Designing a minibinder against an Actinomycetes antitoxin

The starting design is a 78-residue minibinder with four helices, and its target is an antitoxin from Actinomycetes, or possibly one domain of it. All structures and outcomes here are computed, and none has been measured in an experiment.

Target sequence: MTSMSASEARASLYPLIEQVNDDAVAIHITSRKGNAVLISEDEYNSLRETLYLMRSPANAARLAQGIAQLESGDVMEIDMERLAKELE

Starting design: SLKKLLINAYQISQNFFEAELIVFIRVAQKKFIKAVKGKGDEYKALGKKFKKGIKKAQKSDDPRKEIKKMFKILLKAL

Predicted starting complex, target first:
Amino acid sequence: MTSMSASEARASLYPLIEQVNDDAVAIHITSRKGNAVLISEDEYNSLRETLYLMRSPANAARLAQGIAQLESGDVMEIDMERLAKELE
Amino acid sequence: SLKKLLINAYQISQNFFEAELIVFIRVAQKKFIKAVKGKGDEYKALGKKFKKGIKKAQKSDDPRKEIKKMFKILLKAL
């Protein structure tokens, strides 16, 4: 995670806002007053929605399975030809 | 490949509904953004189209339709 001082963050605020929105990353900001994390509003809302879904074990398991399938590049054998045509 | 990533994400998304669909698509978006990082402005523009498509889907009465449209746009641009 990229880290910078509050003074550095202030100097580059507009580029940092663009960066967190474009790259979906978090920026760690340090100061004598305490530390903060800059994330996009979309990322914040996504975290909230994910936490809400995790209250249900069934939702959590289904989401974890889908994420694992995406990470592996393997998907259940389904009609891939039909899906590819749908997207053409 | 980026095309395979998008097709796989779309296919997996068929298993989700409502809020779960949007949450999963955001995960796919992050993976896509990481995959195109450093590849130049044309790929950065695709990342922005992905983000825009998600926002449209979140505001839509038919999020699945908007997600399908988004994937069509992204795949055609590749």

The binder's first two helices lie against the target's helical stretch from Asn59 to Glu71. The second also runs past the target's acidic Asp23, Asp42 and Glu43, while the first and fourth meet the region around target Leu87. The third touches target Asn21 and Asp42. Every mutation is in the binder, and each design is made from the running best, initially the starting design.

Q: What does D41K do? Binder Asp41, in the third helix, has no lasting contact with the target.

A: The predicted effect is neutral, and the starting design remains the running best. Lys41 does not engage the target either, which probably explains why reversing the charge matters so little.

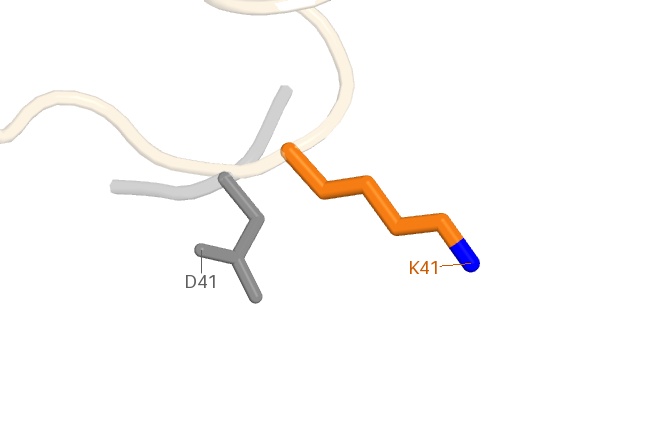
D41K, with the old side chain in gray and the new in orange; target residues, blue in the close-ups, are too distant to appear here. Each close-up shows one of several predicted models, with close polar atoms joined by dashes; the description keeps to bonds found in a majority of the models.

Q: What comes of F16M+E20L? Binder Phe16, in a loop, rests against target Arg62, Leu63 and Gly66. Binder Glu20, in the second helix, touches target Leu53 and Asn59, hydrogen-bonds to the latter and forms a salt bridge with target Arg62.

A: The pair is a predicted gain and becomes the running best. Met16 keeps only target Arg62, while Leu20 nestles among target Leu53, Asn59, Arg62 and Leu63. Binder Phe17 and the backbone of binder Asn15 now meet target Arg62, and binder Phe71 reaches target Leu87. A site lined by two leucines plausibly suits a nonpolar side chain better than a carboxylate, though this design cannot divide the credit between its mutations.

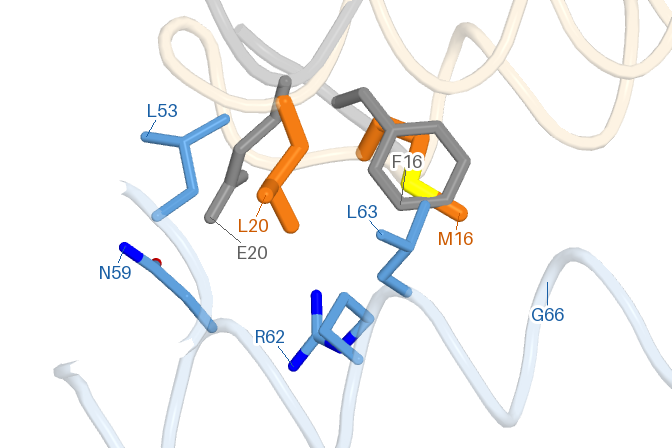
F16M+E20L beside target Leu53, Asn59, Arg62, Leu63 and Gly66.

Q: How does R26A fare? Binder Arg26, in the second helix, lies along target Asp42 and Ser46 and forms a salt bridge with target Glu43.

A: It is a large predicted loss, so Arg26 stays. The model cannot place this binder reliably, leaving no new contacts to read. Alanine presumably lacks both the reach and the positive charge that suit this acidic patch.

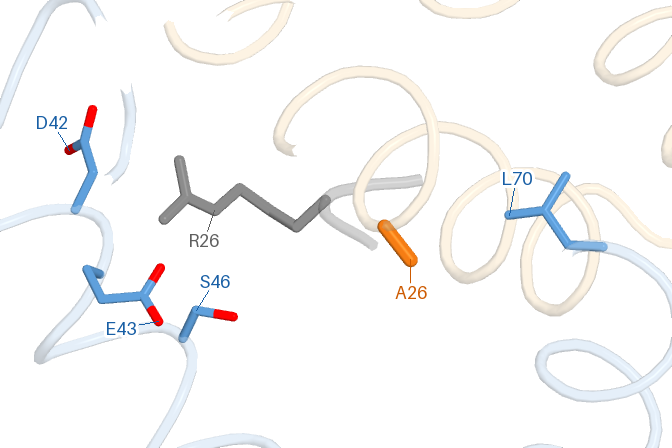
R26A overlaid on the earlier design's pose, with target Asp42, Glu43, Ser46 and Leu70.

Q: What about F71Q? Binder Phe71, in the fourth helix, leans on target Leu87.

A: This design is far less likely to bind, by the model, and is dropped. No dependable arrangement of the complex emerges. Polar glutamine is probably a poor partner for leucine, and removing the ring may also disturb the binder's own packing.

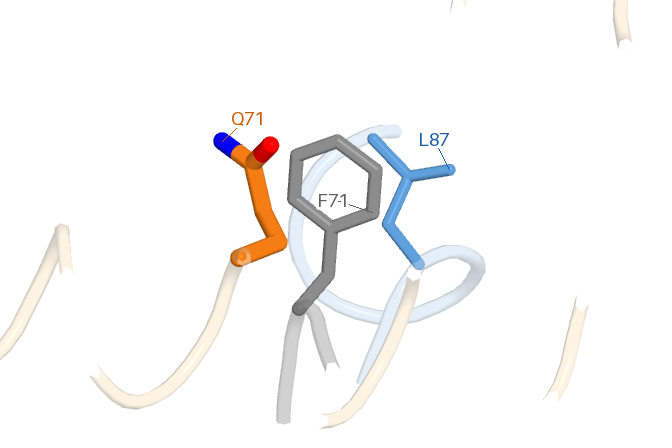
F71Q next to target Leu87.

Q: What happens with Y10A+I12K, both in the first helix? Binder Tyr10 hydrogen-bonds to target Glu86 and touches target Leu87. Binder Ile12 sits against target Gly66, Gln69 and Leu70.

A: The pair is predicted to destabilize the complex greatly, and neither mutation is kept. The binder's position becomes uncertain. Losing the tyrosine's ring and hydroxyl could be responsible, as could putting a charge against a largely nonpolar surface; the two cannot be separated here.

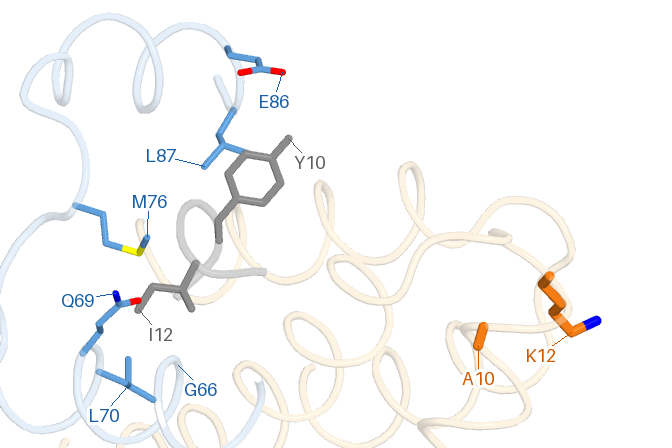
Y10A+I12K overlaid on the earlier design's pose, near target Gly66, Gln69, Leu70, Glu86 and Leu87.

Q: What does R26S do to a position where the binder's arginine meets target Asp42, Glu43 and Ser46?

A: The predicted effect is negative, and the running best is unchanged. Ser26 only grazes target Ser46, while binder Lys30 adds packing against target Glu43. The loss is milder than with alanine, perhaps because a hydroxyl better suits these polar surroundings, but neither short side chain replaces the salt bridge.

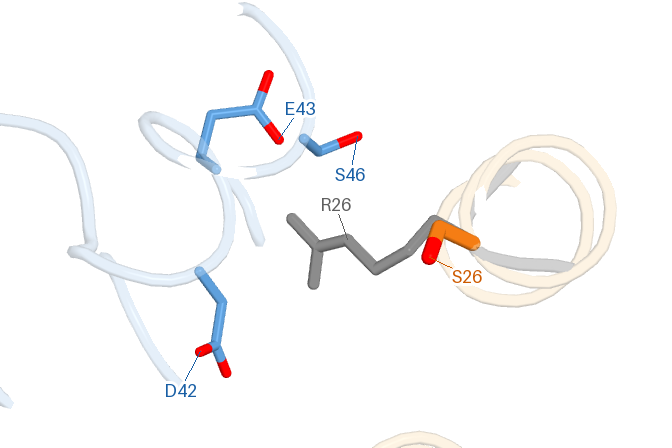
R26S with target Asp42, Glu43 and Ser46.

Q: And I7L? Binder Ile7, in the first helix, contacts target Met80 and Ala84.

A: This mutation is predicted to stabilize the complex and joins F16M+E20L in the running best. Leu7 keeps both contacts and adds target Leu83. Binder Tyr10 gains packing with target Glu86, binder Lys68 shifts from that glutamate to target Leu87, and binder Lys51 loses its hydrogen bond to target Asn21. Leucine branches farther from the backbone, which may fit this hydrophobic patch better, and it generally favors helices more than isoleucine does.

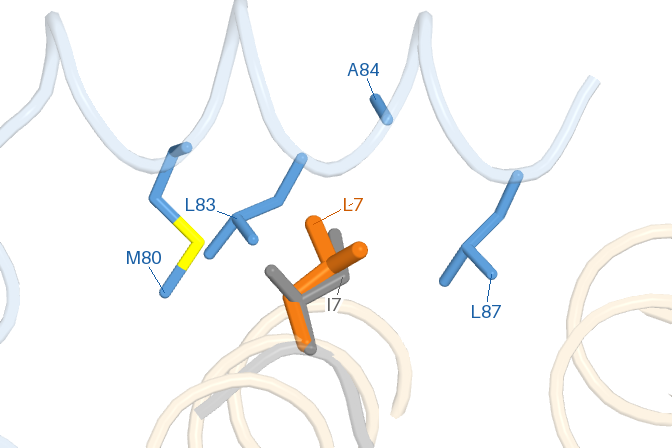
I7L among target Met80, Leu83, Ala84 and Leu87.

Q: What follows from K37R? Binder Lys37 sits in a loop, without a regular partner on the target.

A: The prediction is essentially unchanged, so Lys37 stays. Arg37 hydrogen-bonds to the backbone of target Asp23, and binder Lys51 regains its bond to target Asn21. Such bonds may add little when water competes for the same groups.

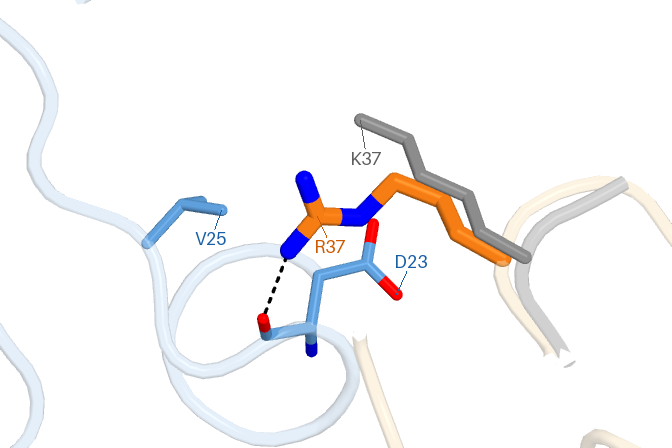
K37R near target Asp23 and Val25.

Q: How does A28L turn out? Binder Ala28, in the second helix, just brushes target Leu70.

A: It is a predicted loss and is set aside. Leu28 does settle against target Leu70, so the contacts alone do not explain the result. The larger side chain may crowd an already occupied space.

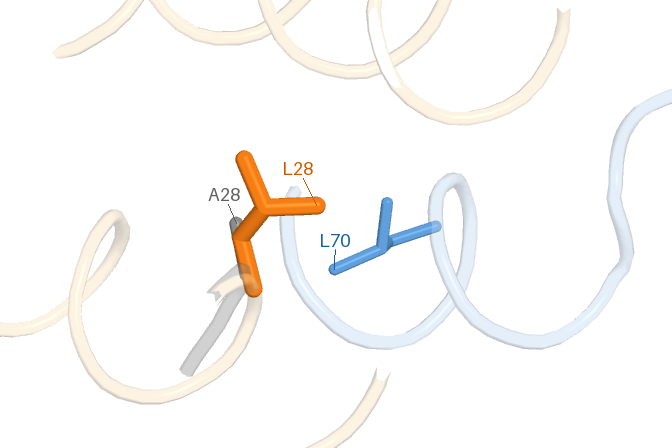
A28L beside target Leu70.

Q: What is the effect of Q58K? Binder Gln58, in the third helix, makes no consistent contact with the target.

A: The design is more likely to bind, by the model, and becomes the running best. Lys58 also stays clear of the target, so no contact accounts for the gain. Long-range attraction to the acidic target is conceivable, although D41K added positive charge without benefit.

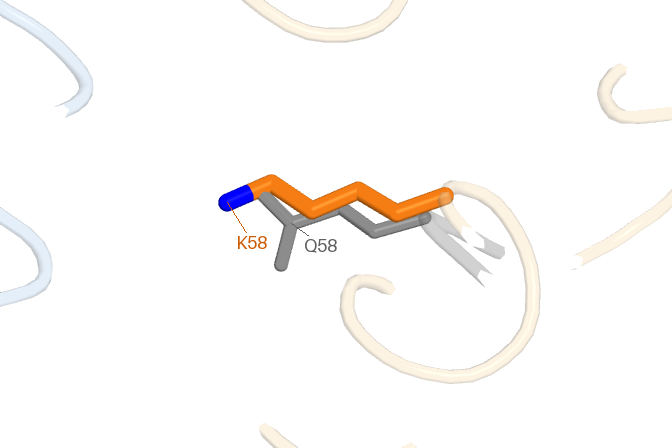
Q58K, with no target residue close enough to show.

Q: What does K30N bring? Binder Lys30, in the second helix, touches target Ala24 and forms a salt bridge with target Glu43.

A: It brings a large predicted loss, and Lys30 is retained. Asn30 hydrogen-bonds to target Glu43 but cannot pair charges with it. Among other shifts, target Glu86 loses its packing with binder Tyr10 and its hydrogen bond with binder Gln14. The acidic patch appears to prefer a long, positive side chain here too.

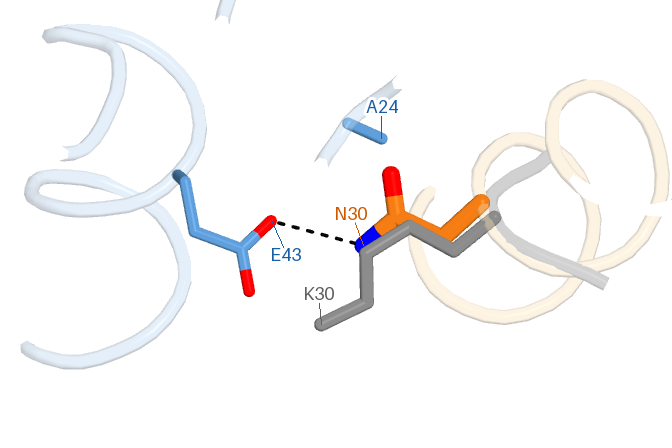
K30N with target Ala24 and Glu43.

Q: What results from R26E+K72M? Binder Arg26 pairs with target Glu43, and binder Lys72, in the fourth helix, rests on target Leu87.

A: The predicted effect is strongly negative, so both are discarded. Glu26 hydrogen-bonds to target Ser46 but puts its negative charge near target Glu49, while Met72 preserves the leucine contact. Trading a salt bridge for repulsion is the likelier cause, given the other designs at position 26, but K72M is not tested alone.

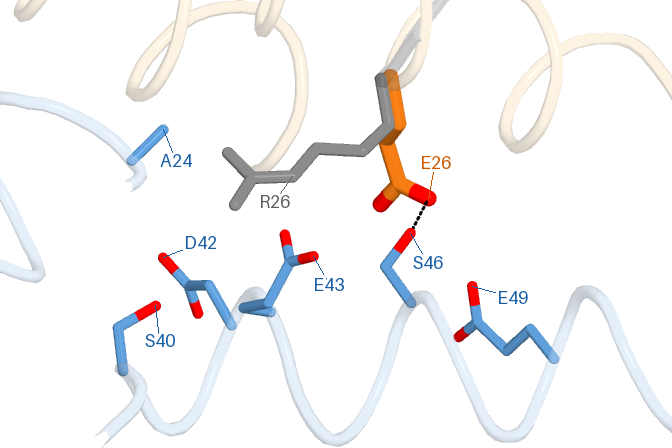
R26E near target Asp42, Glu43, Ser46 and Glu49.

Q: How about F24N? Binder Phe24, in the second helix, covers target Gly66 and Leu70.

A: By the model, this design is much less likely to bind, and Phe24 stays. No trustworthy placement of the binder is found. Glycine leaves a hollow on a helix surface that an aromatic ring can fill, and asparagine is probably too small and polar for that role.

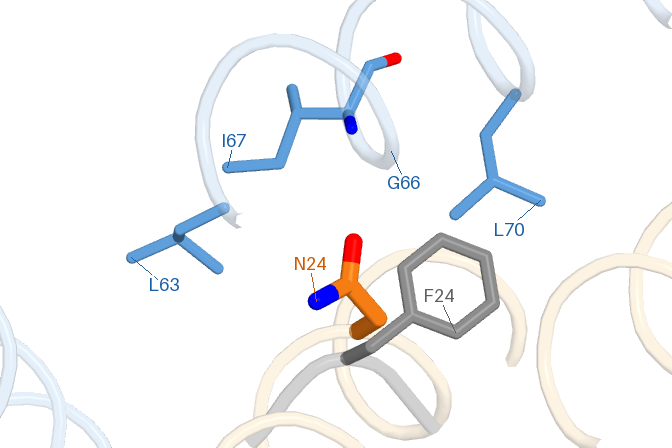
F24N facing target Leu63, Gly66, Ile67 and Leu70.

Q: What does K31R change? Binder Lys31, in the second helix, lies on target Leu70 and forms a salt bridge with target Glu71.

A: There is no clear predicted gain or loss, and the running best stands. Arg31 keeps the salt bridge, leans on that glutamate and hydrogen-bonds to the backbone of target Leu70. Either positive residue seems to serve.

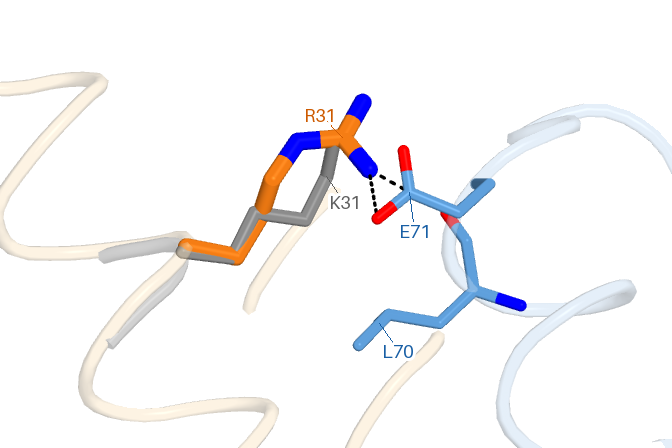
K31R beside target Leu70 and Glu71.

Q: Where does S13V lead? Binder Ser13, in the first helix, has no persistent contact with the target.

A: The predicted effect is positive, and the mutation enters the running best. Val13 has no target partner either, so the interface offers no direct explanation. It may improve packing within the binder.

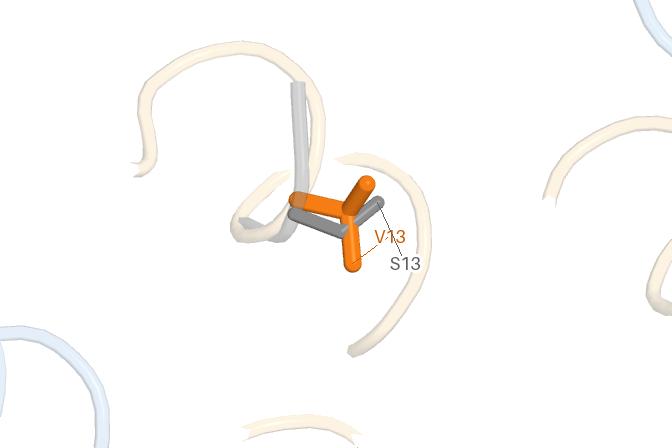
S13V, with no target residue near enough to be drawn.

Q: What happens when M16F restores the original loop residue? Binder Met16 now only skims target Arg62 and Gly66.

A: The reversal is predicted to destabilize the complex greatly, so Met16 remains. Phe16 again contacts target Arg62, Leu63 and Gly66, and binder Leu5 and Phe24 gain contacts too. However, binder Leu20 loses target Leu63, binder Phe17 loses target Ala58, and binder Gln14 loses its bond to target Glu86. The rigid ring may compete with Leu20 for room that flexible methionine leaves free.

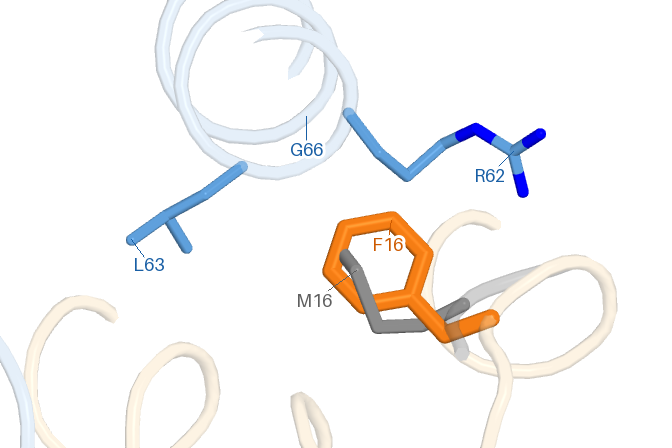
M16F with target Arg62, Leu63 and Gly66.

Q: How does R26A behave with I7L, Q58K and S13V now in place? Binder Arg26 still touches target Asp42 and Ser46 and pairs with target Glu43.

A: Again the predicted loss is large, and the mutation is rejected. Ala26 scarcely reaches target Ser46. New contacts elsewhere, including binder Phe24 with target Ile67, apparently cannot make up for the arginine's charge and packing.

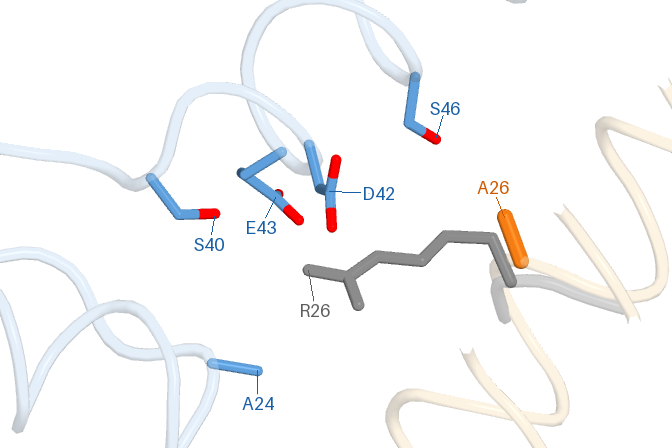
R26A near target Ala24, Ser40, Asp42, Glu43 and Ser46.

The best design overall carries I7L+S13V+F16M+E20L+Q58K. By the model, it is far more likely to bind than the starting design, and its interface is predicted with confidence.

Final design: SLKKLLLNAYQIVQNMFEALLIVFIRVAQKKFIKAVKGKGDEYKALGKKFKKGIKKAKKSDDPRKEIKKMFKILLKAL

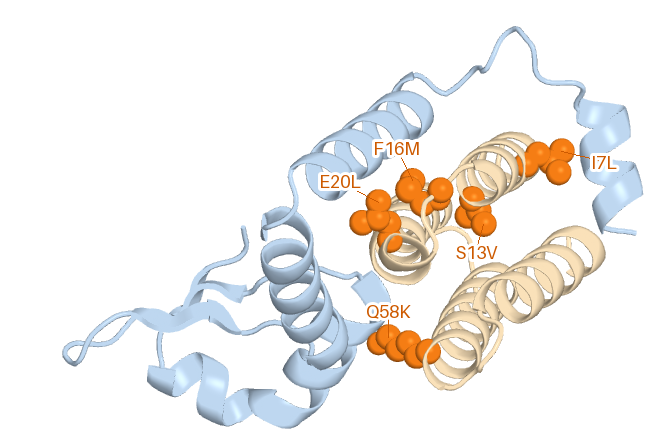
The whole final complex, with the target in pale blue, the binder in pale orange and side chains that differ from the start as orange spheres.

Against this target, the predictions favor nonpolar side chains on two helical surfaces. Binder Leu20 and Phe24 cover the surface running from target Leu53 to Leu70, with methionine preferred over phenylalanine at binder position 16. Binder Leu7 and Phe71 meet the surface from target Met80 to Leu87. Binder Tyr10 and Ile12 also look worth keeping, though they are tested only together.

The predictions also favor long, positive side chains facing the target's acids: binder Arg26 and Lys30 at target Glu43, and lysine or arginine at binder position 31 for target Glu71. Away from the interface, binder Val13 and Lys58 are preferred for less certain reasons. The changes to avoid are short or acidic residues at binder position 26, asparagine at 30, polar replacements for the rings at 24 and 71, and extra bulk at 16 or 28, even when it adds contacts.